# Nanobody mutations against a Nitzschia inconspicua protein

The target is a fibronectin domain containing protein from the diatom Nitzschia inconspicua, possibly just one domain of it.

Target sequence: MNVMSKNARTFKQDIGRWDVSNVEFIKGMFFYALEFNQNVGSWNVSNVRDMNEMFYGARQFNQDIGSWDVSNVETMYCMFHRVVEFNQGIGQWNISNVRDTNDMFGLAWAFNHSLRSWDISLVLDKRDMLPEDFPEIFHPLNL

Starting nanobody: QVQLQESGGGLVQAGGSLRLSCAASGNIDLIFLMGWYRQAPGKEREFVAAIFSGGNTLYADSVKGRFTISRDNAKNTVYLQMNSLKPEDTAVYYCASNLGLYWGQGTQVTVSS

The predicted pose of the binder on its target:
């Protein structure tokens, strides 16, 4: 008999100290982790290439990840989709290798930080990337 | 829905080995990360090991070098090879997906001294 949990996942152990420095594919790690809000800002993500859906549906997540080195990431499809509380500065991320930002901030209603410095010139799929009514002064310059 | 079925638990003497299996079925497209957790009597469930769909692995410090997680994507099955077992490894071992979005029923591992 399988045990399934509806609507919420509570992960209580402190994971901020996990060593993820050898991880290349972190797709979906917090997928629908509805109550997850632990500080993972100190993680070394510099080898990660795939962050698709990493926080998809992690409704309460709102920790400072602005210092992450995302320069090797190639895809961020739906990374913050439905992350309704997320509102942290990530404008200093180097996303120049990212090819897919489709729906990245879909339904991320609290997000209100500038992305003006992001170089999205190589992004191939950026449909619905930004939240609805996101201020134009925060848009990446070449959007 | 995802269903997870563990097997391979049992009784083993200290220093011995066991191999756990976890077969996933149902809506497998929802699974991005599979892993193992364990719960000893009177303790909270704790992380043991995880494997991402791309093959990268994570381990708890207490099992590094002794346990190996692997997967067979064709069978949608994840394995936990447990070597150099200690009495402290005695627990119910649970397979989980996506850090506990879906859980199996658990399999007992007992390590006698």
């Amino acid at each position: 008999m399988n045990v399934m949990s509806k609507n919420a996942r509570t992960f209580k152990q402190d994971i901020g100290r996990w060593d993820v420095s050898n991880v290349e594919f972190i797709k979906g790690m917090f997928f629908y982790a509805l109550e997850f809000n632990q500080n993972v800002g100190s993680w070394n993500v510099s080898n990660v290439r795939d962050m698709n859906e990493m926080f998809y549906g992690a409704r309460q997540f709102n920790q400072d990840i602005g210092s992450w080195d995302v320069s090797n990431v190639e895809t961020m499809y739906c990374m913050f989709h439905r992350v309704v509380e997320f509102n942290q500065g990530i404008g200093q991320w180097n996303i120049s290798n990212v090819r897919d930002t489709n729906d990245m901030f879909g339904l991320a209603w609290a997000f209100n930080h500038s992305l003006r410095s992001w170089d999205i010139s190589l992004v191939l799929d950026k449909r619905d990337m930004l939240p609805e009514d996101f201020p134009e002064i925060f848009h990446p310059l070449n959007l | 829905q995802v269903q997870l079925q563990e097997s391979g638990g049992g009784l083993v003497q200290a220093g011995g080995s066991l191999r756990l299996s976890c077969a996933a079925s149902g809506n497998i497209d929802l699974i991005f990360l599979m892993g193992w957790y364990r719960q000893a009597p009177g303790k909270e469930r704790e992380f043991v090991a995880a494997i991402f769909s791309g093959g990268n692995t994570l381990y708890a410090d207490s099992v590094k070098g002794r346990f190996t997680i692997s997967r067979d994507n064709a069978k949608n099955t994840v394995y936990l090879q447990m070597n150099s077992l200690k009495p402290e490894d005695t627990a119910v071992y649970y397979c989980a997906s996506n850090l506990g979005l879906y859980w199996g029923q658990g399999t007992q591992v007992t390590v006698s001294s």

The site consists mostly of loops rich in hydrophobic side chains. At the start, the nanobody's CDR1 lies against target K27, G28 and F31, CDR2 covers the stretch around V23, and CDR3 meets W18, M29 and F30. The framework reaches target F11, Q13 and W18. Numbering is sequential along each chain, with no antibody scheme.

All structures and binding effects here are computed, not measured. Each mutant is made from, and compared with, the best design so far, called the parent.

## T57→F, L99→F and L101→I

Together, T57→F, L99→F and L101→I rank worse than the starting design. Binder L99 sits against target W18, M29 and F30, while binder L101 is peripheral and T57 has no lasting contact. The mutant cannot be placed reliably, so the cause is unclear.

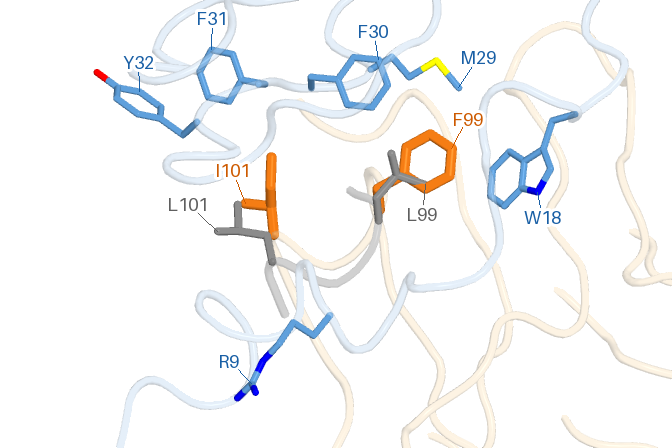
L99→F and L101→I near target W18, M29, F30 and F31, with old side chains gray, new ones orange and target residues blue. Each close-up shows one of several predicted models, with close polar atoms joined by dashes; some don't hold up in repeat predictions, and the text doesn't count them.

## L99→M

With L99→M, the modelled interaction gets stronger. This CDR3 residue keeps target W18, M29 and F30 and now also reaches F11 and I15. Methionine's longer, unbranched chain probably follows the hydrophobic surface further than leucine can. This mutant becomes the parent.

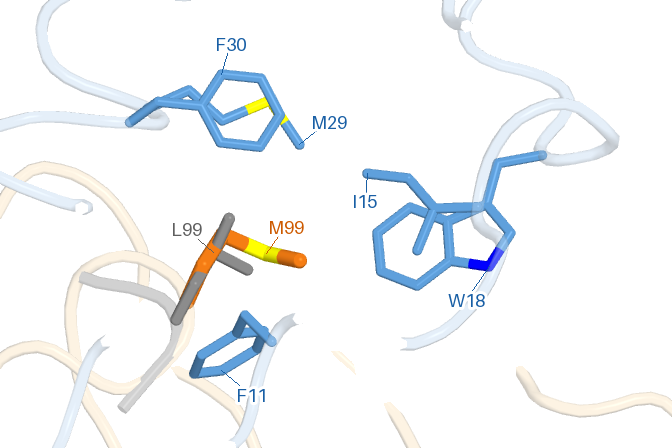
L99→M among target F11, I15, W18, M29 and F30.

## N56→Y, M99→Y and G100→L

The combination of N56→Y, M99→Y and G100→L is expected to help, and all three carry forward. Binder Y99 gives up target W18 but lies against F11, I15, F30, A33 and F36. It also hydrogen-bonds to target Q38 and, backbone to backbone, to M29. Tyrosine seems suited to a greasy patch with a polar rim.

Binder L100 meets target F11, whereas glycine only grazed N7 and A8. In CDR2, Y56 rests on target N22 and V23, and its hydrogen bond goes to the backbone of D19 instead of N22. No single mutation can take the credit.

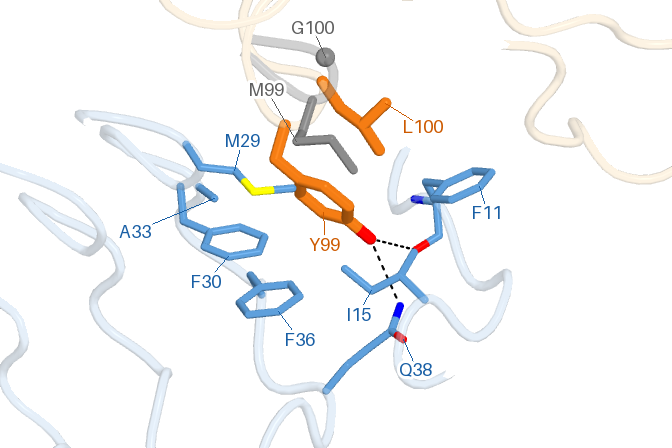
M99→Y and G100→L with target F11, I15, F30, F36 and Q38.

## L58→F and Y99→M

Pairing L58→F with Y99→M ranks far worse. In the parent, CDR2's L58 touches target W18 and Y99 bonds to target Q38, but the mutant's position is uncertain. Methionine served at 99 earlier, yet lacks tyrosine's ring and hydroxyl. That loss, crowding at 58 or both could be responsible.

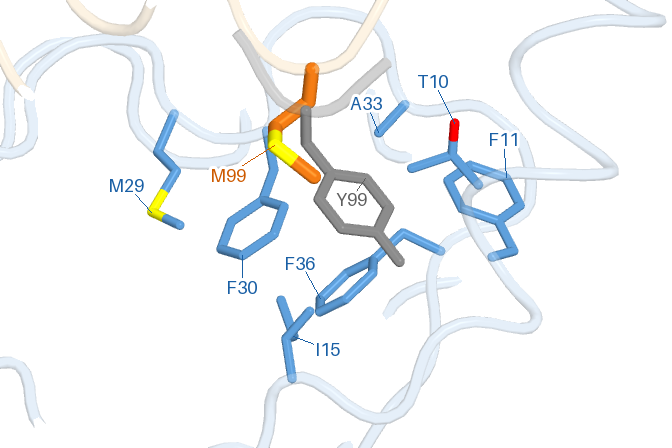
Y99→M beside target F11, I15, F30 and F36.

## L33→F and S53→G

The mutant carrying L33→F and S53→G ranks better and becomes the parent. In CDR1, F33 retains leucine's contact with target M29 and adds W18, plausibly because a broad ring can span both. CDR2 position 53 only brushes target F25 either way, so any contribution from glycine is not evident in the contacts.

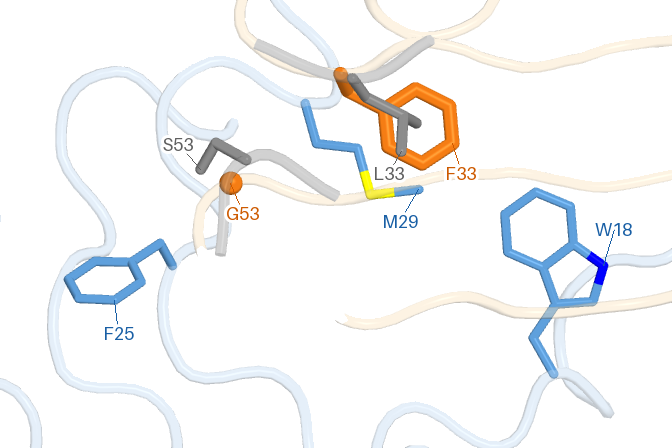
L33→F and S53→G with target W18, F25 and M29.

## F33→Y and G53→S

Introducing F33→Y and G53→S is expected to hurt. Binder Y33 still meets target W18 and M29, and S53 still skims target F25, so the contacts do not explain it. A hydroxyl may be costly to bury at 33, or CDR2 may prefer glycine's flexibility.

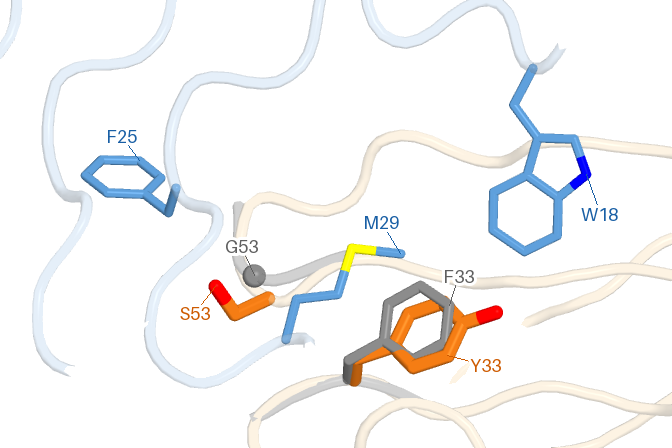
F33→Y and G53→S near target W18, F25 and M29.

## F32→Y and L58→F

After F32→Y and L58→F, the modelled interaction gets much weaker. The parent's F32, in CDR1, covers target K27, G28 and F31, and its L58 touches target W18 and D19. The mutant has no dependable placement. L58→F has now appeared in two large setbacks, which casts suspicion on it without isolating it.

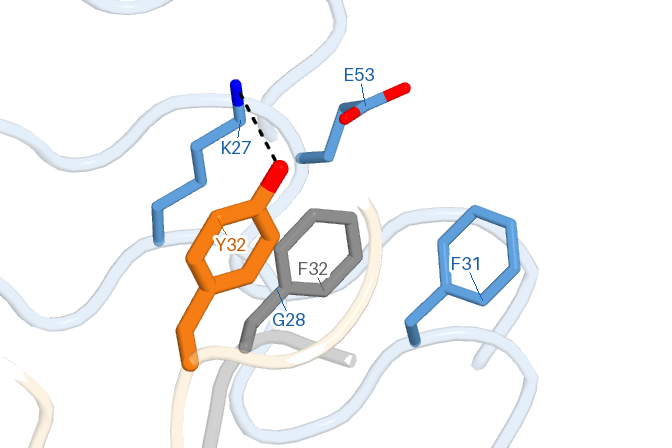
F32→Y beside target K27, G28, F31 and E53.

## F32→S and F33→L

F32→S with F33→L ranks worse. Binder S32 touches target I26 and hydrogen-bonds to the K27 backbone, but loses the ring's contacts with G28 and F31. Binder L33 keeps target W18 and M29.

Nearby, target M29 loses binder F52 and gains side-chain neighbours in N98 and Y99, while binder N98 bonds to the backbone of target G28. These new interactions apparently do not repay the loss of aromatic surface.

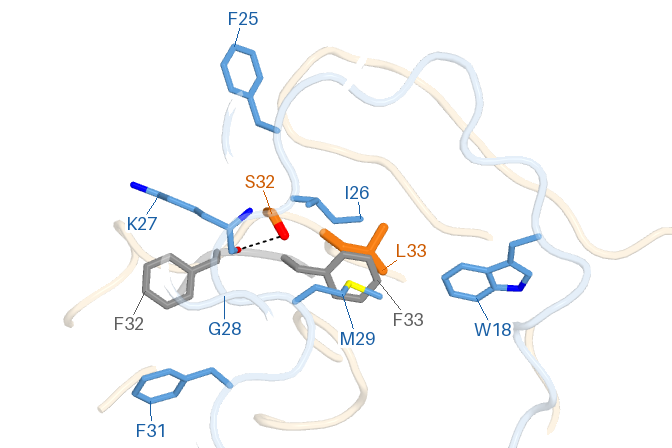
F32→S and F33→L with target W18, I26, K27, M29 and F31.

## G53→S and Y99→L

Combining G53→S and Y99→L is expected to hurt badly. Binder L99 holds target F11, F30 and F36 but loses I15 and the hydrogen bonds to M29 and Q38. Framework F47 also leaves target F11. Since binder position 53 stays marginal to target F25, losing tyrosine is the likelier cause.

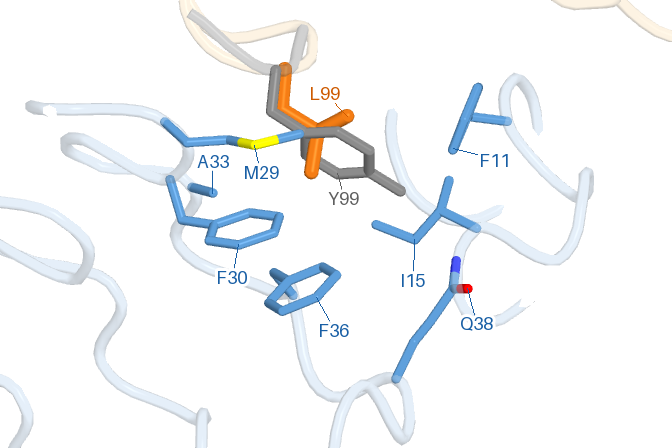
Y99→L among target F11, I15, M29, F30 and Q38.

## D29→F and Y56→I

The modelled interaction gets stronger with D29→F and Y56→I, and both are kept. Binder I56 stays against target N22 and V23 without tyrosine's bond to the D19 backbone, suggesting that nonpolar contact suffices here. CDR1 position 29 has no persistent target contact before or after. The contacts leave this gain unexplained.

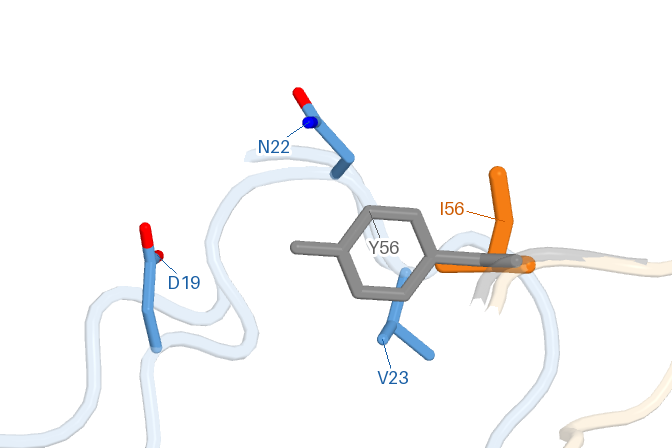
Y56→I beside target D19, N22 and V23.

## F52→I, N98→T and L100→G

The triple mutant F52→I, N98→T and L100→G ranks far worse, and its binding geometry is unresolved. In the parent, CDR2's F52 lies on target V23 and M29, L100 covers target A8 and F11, and N98 makes only glancing contact. Shrinking 52 and 100 probably removes useful hydrophobic surface.

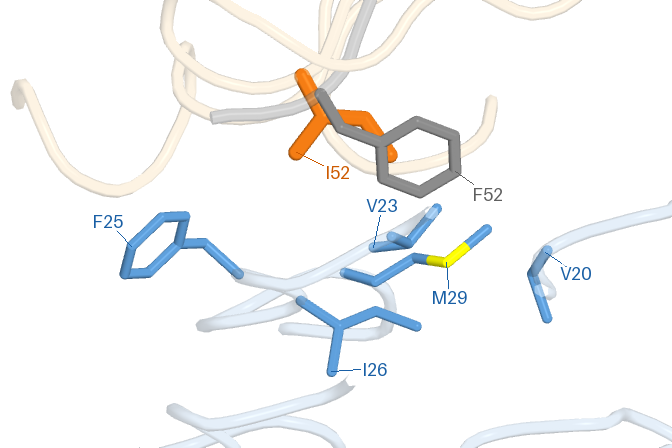
F52→I, laid onto the parent's pose, near target V23, I26 and M29.

## N98→D and Y99→R

A much weaker modelled interaction follows N98→D and Y99→R. The parent's N98 skirts target G28, M29 and F31, while its Y99 nestles among target F11, I15, F30 and F36. No trustworthy arrangement emerges for the mutant, but bringing charges onto this nonpolar surface is probably costly.

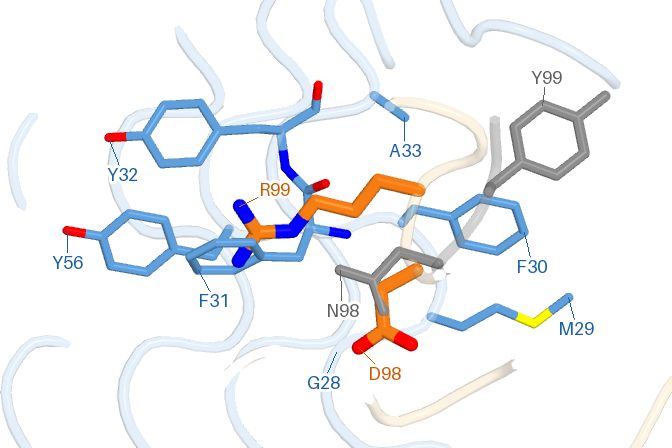
N98→D and Y99→R, laid onto the parent's pose, near target G28, M29, F30 and F31.

## G53→L and Y102→L

G53→L plus Y102→L is expected to hurt greatly. Binder G53 hardly reaches target F25, and CDR3's Y102 has no stable target contact. With the mutant's placement also doubtful, contacts offer no explanation, though altered loop shape is possible.

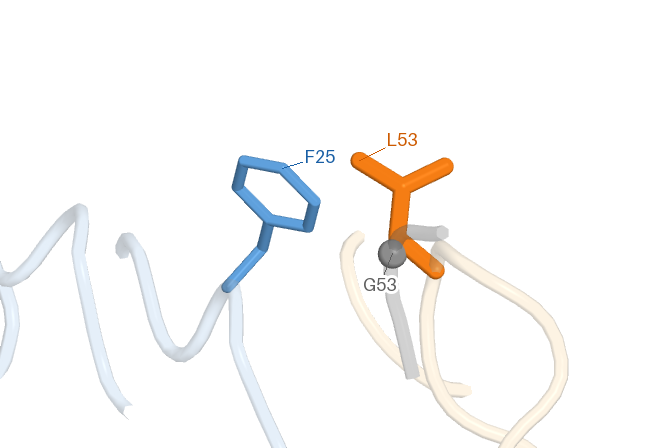
G53→L next to target F25.

## F32→Y and G53→S

With F32→Y and G53→S, the ranking is essentially unchanged, so the parent stays. Binder Y32 keeps target K27 and G28 and trades F31 for a hydrogen bond to target E53, perhaps an even exchange. Binder S53 remains at the fringe of target F25. This tolerance points toward F33→Y, L58→F and Y99→L as the trouble in the earlier pairings.

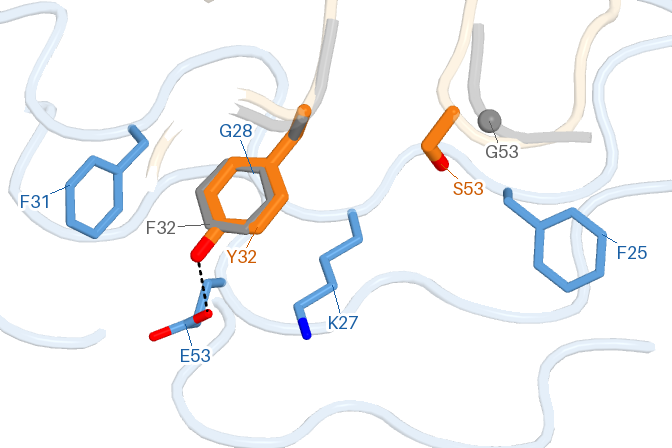
F32→Y and G53→S with target F25, K27, G28, F31 and E53.

## F52→W

On its own, F52→W ranks far worse. Tryptophan keeps target V23 and M29 and adds V20. Elsewhere, framework R45 gains target N7, while binder F32 loses target F31. The larger ring may nudge the whole nanobody out of its preferred seat.

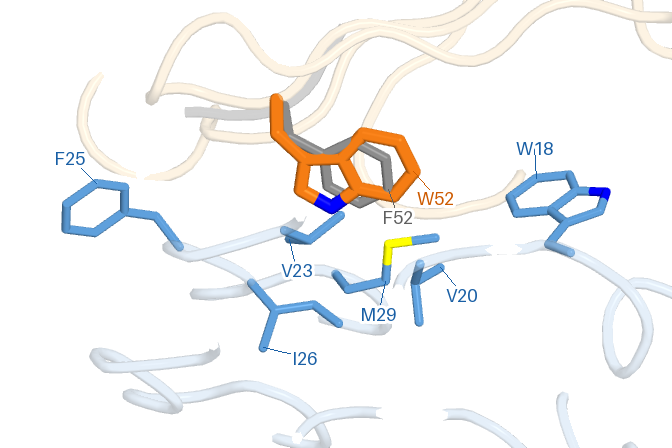
F52→W among target V20, V23, I26 and M29.

## F52→D and L58→F

The modelled interaction gets far weaker with F52→D and L58→F, and the mutant cannot be located with confidence. Aspartate puts a charge where binder F52 met nonpolar target V23 and M29, and phenylalanine again replaces the leucine beside target W18. Either could be damaging.

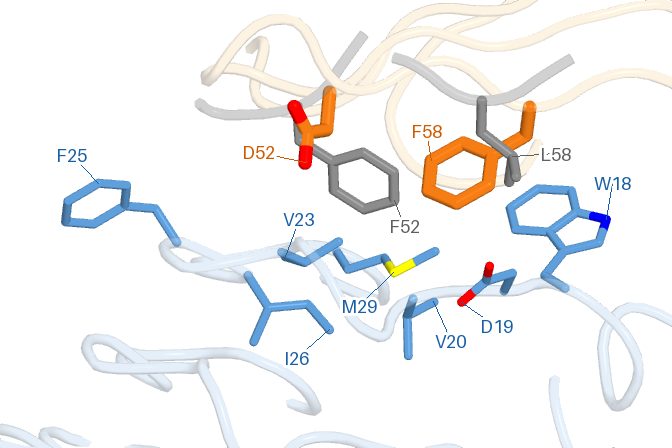
F52→D and L58→F near target W18, V23 and M29.

## The resulting design

The best design carries D29→F, L33→F, S53→G, N56→I, L99→Y and G100→L. It ranks far better than the start, and its interface is predicted with confidence.

Final sequence: QVQLQESGGGLVQAGGSLRLSCAASGNIFLIFFMGWYRQAPGKEREFVAAIFGGGITLYADSVKGRFTISRDNAKNTVYLQMNSLKPEDTAVYYCASNYLLYWGQGTQVTVSS

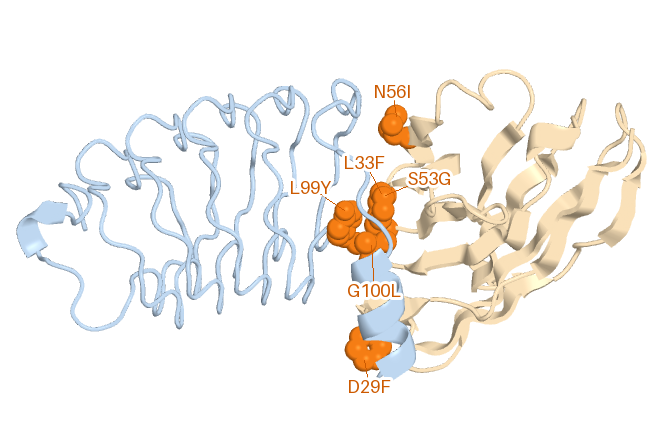
The final complex, with the target pale blue, the binder pale orange and side chains that differ from the start as orange spheres.

## What this target wants

The predictions favor a hydrophobic binding face with carefully sized aromatic rings. At binder 99 they prefer tyrosine, which covers target F11, I15, F30 and F36 while bonding to Q38. At binder 52 they prefer phenylalanine against target V23 and M29. In CDR1 they favor F33 across target W18 and M29, and either phenylalanine or tyrosine at 32 over target K27 and G28.

Aliphatic residues complete the favored face: I56 on target N22 and V23, L58 on target W18, and L100 on target A8 and F11. Framework Y37 and F47 add support around target F11.

The predictions argue against tryptophan at binder 52. Less directly, because these mutations came in combinations, they discourage charge at 52, 98 or 99, phenylalanine at 58, tyrosine at 33, and smaller side chains at 32, 52, 99 or 100. An added contact or hydrogen bond does not by itself mean stronger predicted binding.